Client: The target is an HD-GYP domain-containing protein: MEHEVIKNPLIVELELLRVNFDRTTEKLIKDIQRHEKIMTKADKRQKQEYDELQRKFAEVEALQQEIEETQKEVIFTMGSIGESRSKETGNHVRRVAEYSKLIALHYGLCEHDAEMLKQASPMHDIGKVAIPDAILNKPGKLTPEEFEIMKKHTELGYDMLKHSHRPLLQTAAIVAYEHHEKFNGQGYPRGLKGANIHIYSRITAFADVFDALGNQRCYKPAWKDEAIFDFFHQERGEHFDPKIVDIFFKHLGEFLHIRETFKDPIESL

The starting nanobody is: QLQLVESGGGLVQAGGSMRLSCAASRNKKYYEMGWHRQAPGKQRELVAKIWGDDPIYADSVKGRFTISRDNTKNTVYLQMNSLKVEDTAVYYCAADIEKIGIMYWGQGTQVTVSS

How does it sit?

Consultant: All structures and binding effects here come from computational prediction, with no laboratory measurement. Numbering runs sequentially along each chain, without an antibody scheme.

The binder's Y30 in CDR1 and I97 and I100 in CDR3 cover a hydrophobic patch formed by target V209, L213, W223 and F231. Binder K99 hydrogen-bonds to the target backbone nearby, while binder E32, H36, D96 and M103 gather around K141 in a target loop.

Client: The first round is Y30F. The tyrosine lies against target W223, A227, D230, F231 and Q234, and hydrogen-bonds to D230.

Consultant: The edit is predicted to be severely damaging. No reliable pose emerges. Phenylalanine lacks the hydroxyl, so this parent may depend on that hydrogen bond.

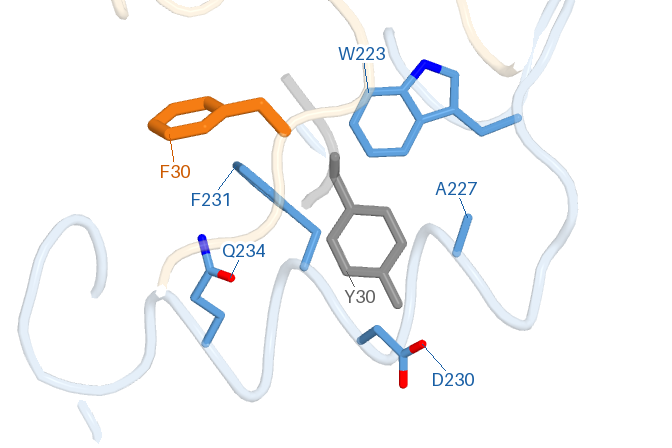
Y30F beside target W223, A227, D230, F231 and Q234, with the old side chain gray, the new one orange and target residues blue. Dashes in these pictures mark polar contacts in a single prediction; the discussion ignores those that don't recur across predictions.

Client: What about D96E in CDR3? The aspartate forms a salt bridge with target K141.

Consultant: Predicted binding is weaker, and the binder's placement becomes uncertain. The charge is unchanged, so the extra length probably fits poorly.

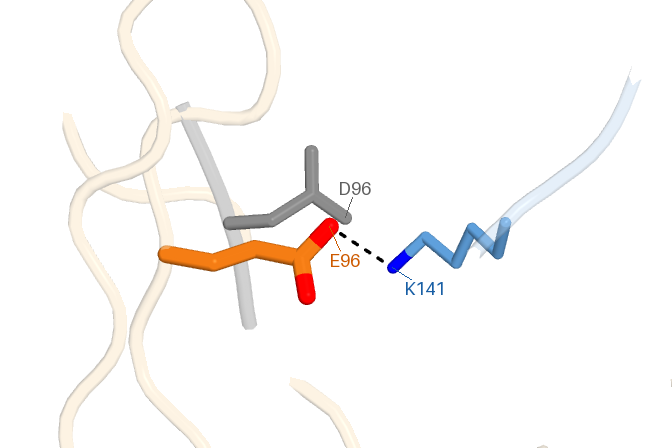
D96E with target K141.

Client: And K29I in CDR1, where the lysine only grazes target D230?

Consultant: It is predicted to be tolerated, without gain, so the parent stays. The pose changes and isoleucine finds no lasting partner, suggesting that this side chain contributes little here.

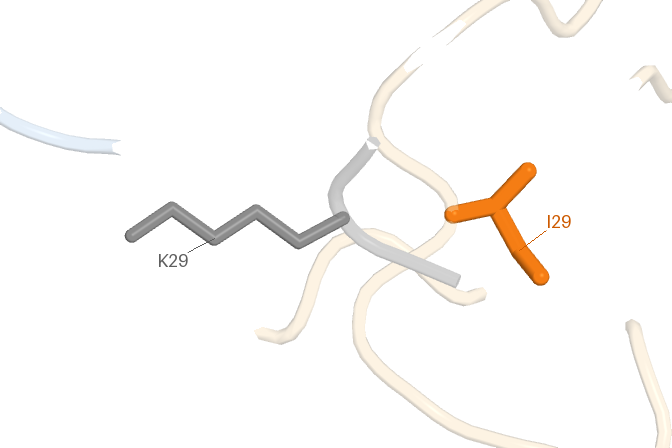
K29I, with the old binder laid onto the new pose and no target residue near enough to draw.

Client: M103 in CDR3 rests on target K141 and L142. What does M103N do?

Consultant: The modelled interface improves, and this becomes the parent. Asparagine hydrogen-bonds to target K141, which may suit a small polar neighbour better than a greasy one. Binder A94 also meets K141, and binder E32 pairs with target K220, although binder R26 loses its salt bridge to target E238.

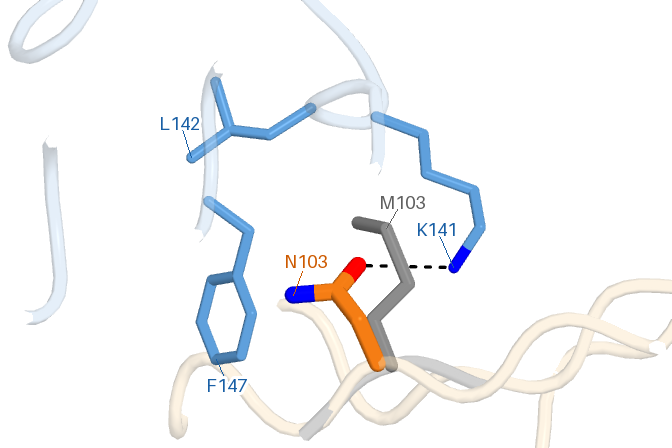
M103N with target K141, L142 and F147.

Client: How about Y31P/I97V? Y31 in CDR1 brushes target E235, while I97 sits against target W223 and F231.

Consultant: The modelled interaction gets much weaker, leaving no dependable pose. Proline could distort CDR1, and valine could leave a gap over the aromatic patch, but their effects cannot be separated.

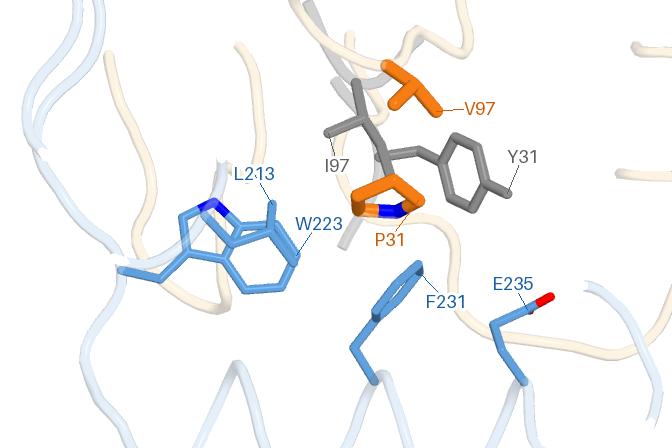
Y31P/I97V with target L213, W223, F231 and E235.

Client: I102 in CDR3 makes only marginal contact with target H239. What happens with I102E?

Consultant: It is predicted to be highly advantageous and is carried forward. Glutamate forms a salt bridge with target K182, so an underused hydrophobic position gains a complementary charge. That may also settle the neighbouring contacts: binder A95 and N103 gain hydrogen bonds to target K141 and the L142 backbone, respectively.

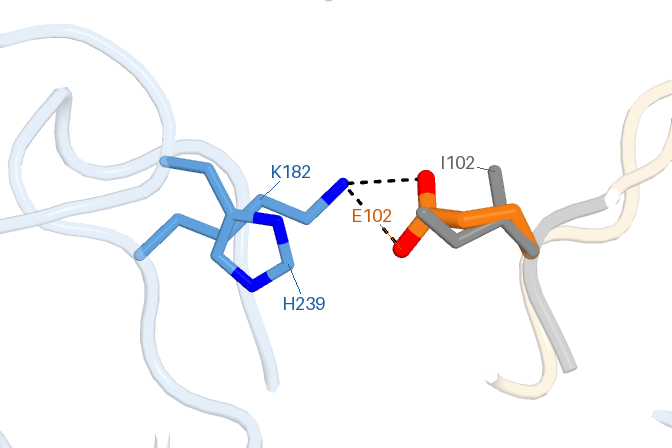
I102E with target K182 and H239.

Client: Next is K28I/Y30F in CDR1. In this parent, K28 has no stable partner, while Y30 contacts target W223, A227 and F231 and hydrogen-bonds to D230.

Consultant: Predicted binding is stronger, and both edits join the parent. I28 has no stable partner either, while F30 lies on target W223, D230, F231 and Q234. The contacts do not explain the contrast with the first round. The revised CDR3 may make the hydroxyl dispensable, or K28I may compensate, so neither edit earns the credit alone.

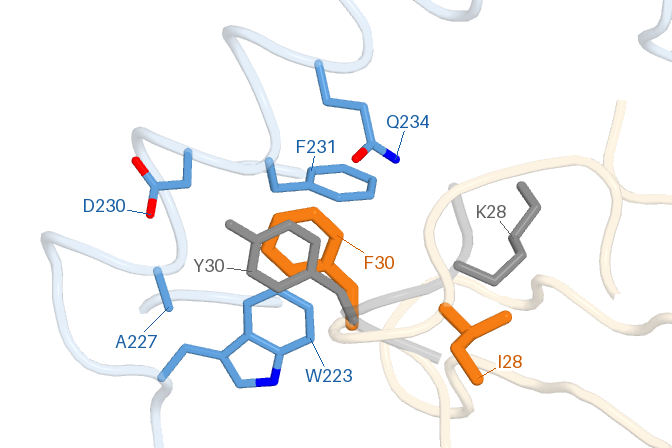
K28I/Y30F with target W223, A227, D230, F231 and Q234.

Client: What of G101F/Y104S in CDR3? G101 skims target F147. Y104 hydrogen-bonds to target K182 and, through its backbone, to K141.

Consultant: The modelled interface deteriorates. F101 reaches target K128, and S104 keeps the backbone bond but loses the one to K182. Serine may be too short, or the loop may need glycine's flexibility.

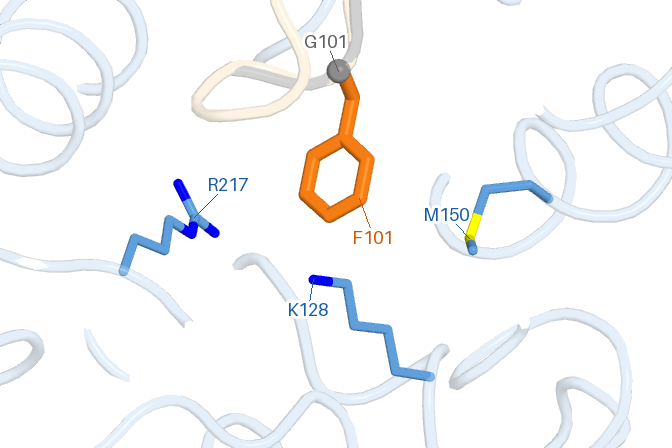
G101F with target K128, M150 and R217.

Client: W51 in CDR2 leans on target W223. How does W51L fare?

Consultant: Predicted binding is about the same, and the parent keeps tryptophan. Leucine makes no persistent contact, and binder H36 leaves target K141, so both contacts appear dispensable.

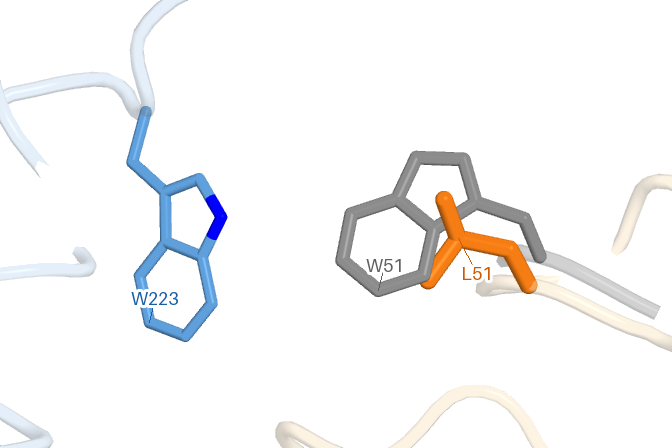
W51L with target W223.

Client: And I100T? The isoleucine nestles against target V209, L213 and F231.

Consultant: The modelled interaction gets weaker. Threonine still meets V209 and L213 but loses F231. A smaller, polar side chain probably fills this hydrophobic site less well.

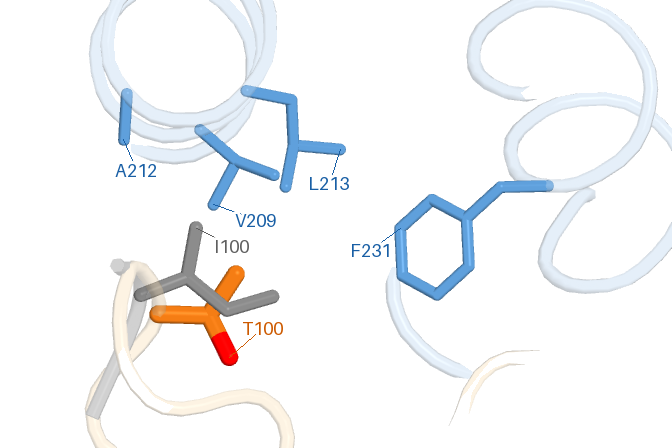
I100T with target V209, A212, L213 and F231.

Client: K99E reverses a charge. The lysine hydrogen-bonds to the backbone of target A212, N215 and K220, and lies along L213, K220 and W223.

Consultant: The reversal is predicted to be tolerated, with no advantage, so K99 stays. Glutamate forms a salt bridge with target K220 and a hydrogen bond to W223, while binder E98 pairs with target K87. One polar network seems to substitute for another.

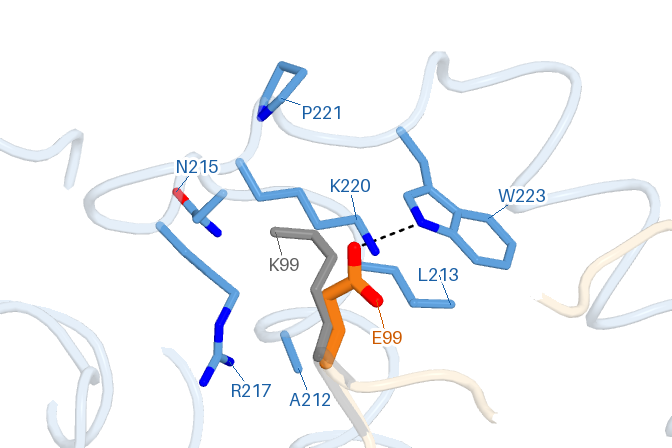
K99E with target A212, L213, N215, R217, K220, P221 and W223.

Client: Back at I100, on target V209, L213 and F231, what does I100W do?

Consultant: The modelled interface deteriorates sharply. Tryptophan loses those contacts and merely brushes target R217. Binder K99 also loses its packing against target K220 and W223. The ring is probably too bulky for the site and displaces the loop.

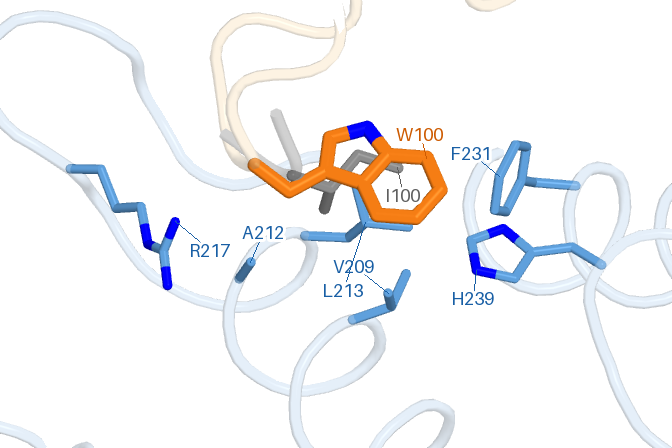
I100W with target V209, A212, L213, R217, F231 and H239.

Client: What about E98Y in CDR3? In this parent, the glutamate hardly reaches target K220.

Consultant: It is predicted to be damaging. Tyrosine rests against K220, but binder K99 loses its backbone hydrogen bond to target R217. The added packing may not repay that loss or the removal of a negative charge near basic residues.

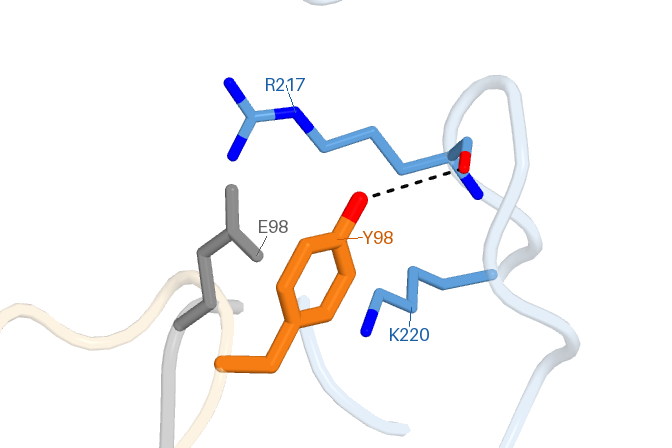
E98Y with target R217 and K220.

Client: And F30D/G101R? F30 covers target W223, D230, F231 and Q234, while G101 lightly touches target F147.

Consultant: Predicted binding is far weaker. D30 retains only W223, and R101 hydrogen-bonds to the backbone of target L136, while binder N103 loses its bond to target L142. Putting an acid in place of a ring near target D230 is plausibly costly, but arginine may also disturb CDR3.

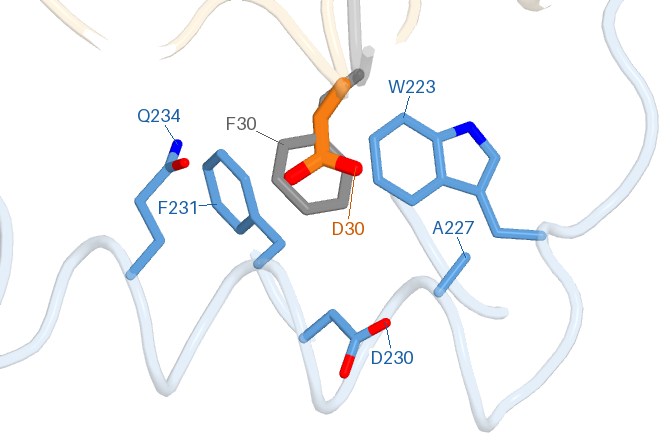
F30D with target W223, A227, D230, F231 and Q234.

Client: D96 now only grazes target K141. How does D96R fare?

Consultant: The modelled interaction gets much weaker. Arginine contacts target G140 and K141 and hydrogen-bonds to the G140 backbone, but binder N27, E32 and A94 lose contacts with target Q234, K220 and K141, respectively. A long, positive side chain beside a lysine probably shifts the binder.

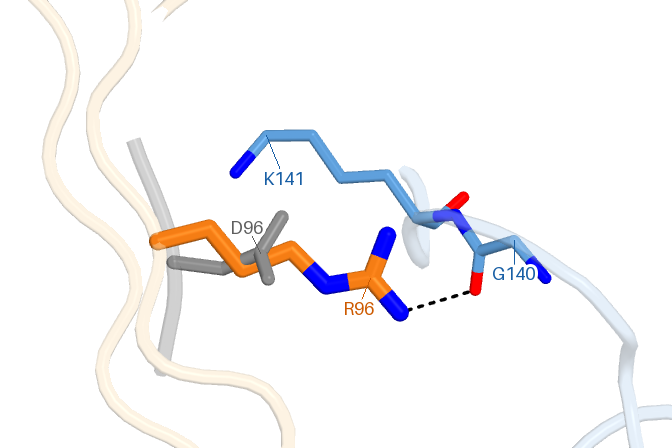
D96R with target G140 and K141.

Client: Which design comes out best overall?

Consultant: The one carrying K28I/Y30F/I102E/M103N, with a confidently modelled interface and far stronger predicted binding than the start: QLQLVESGGGLVQAGGSMRLSCAASRNIKFYEMGWHRQAPGKQRELVAKIWGDDPIYADSVKGRFTISRDNTKNTVYLQMNSLKVEDTAVYYCAADIEKIGENYWGQGTQVTVSS

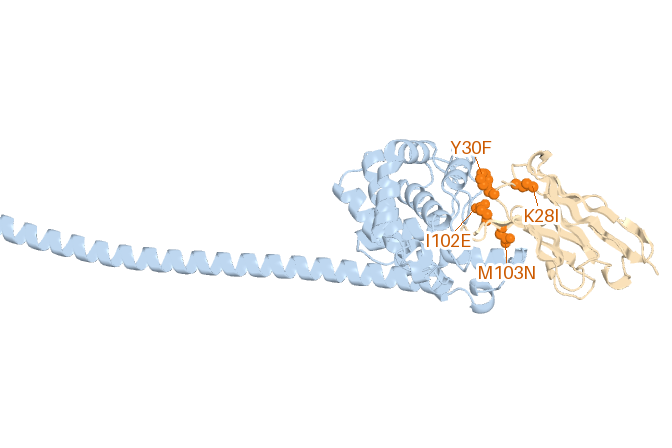
The whole final complex, with the target pale blue, the binder pale orange and side chains that differ from the start as orange spheres.

Client: So what does this target want from a binder?

Consultant: The predictions favor hydrophobic cover over target V209, L213, W223 and F231, supplied by an aromatic ring at binder position 30 and isoleucines at 97 and 100. The evidence is clearest at 100, where both threonine and tryptophan do worse. Whether position 30 can spare its hydroxyl depends on the surrounding sequence.

They also favor polar partners for the target's lysines: an acid at binder 102 for K182, and a small hydrogen-bonding side chain at binder 103 for K141. Binder 99 accepts lysine or glutamate, and 29 and 51 show some latitude.

In the binder, the predictions argue against lengthening D96 or putting tyrosine at 98. They also caution against proline at 31, valine at 97, an acid at 30, bulk at 101 and serine at 104, though that evidence comes only from paired edits.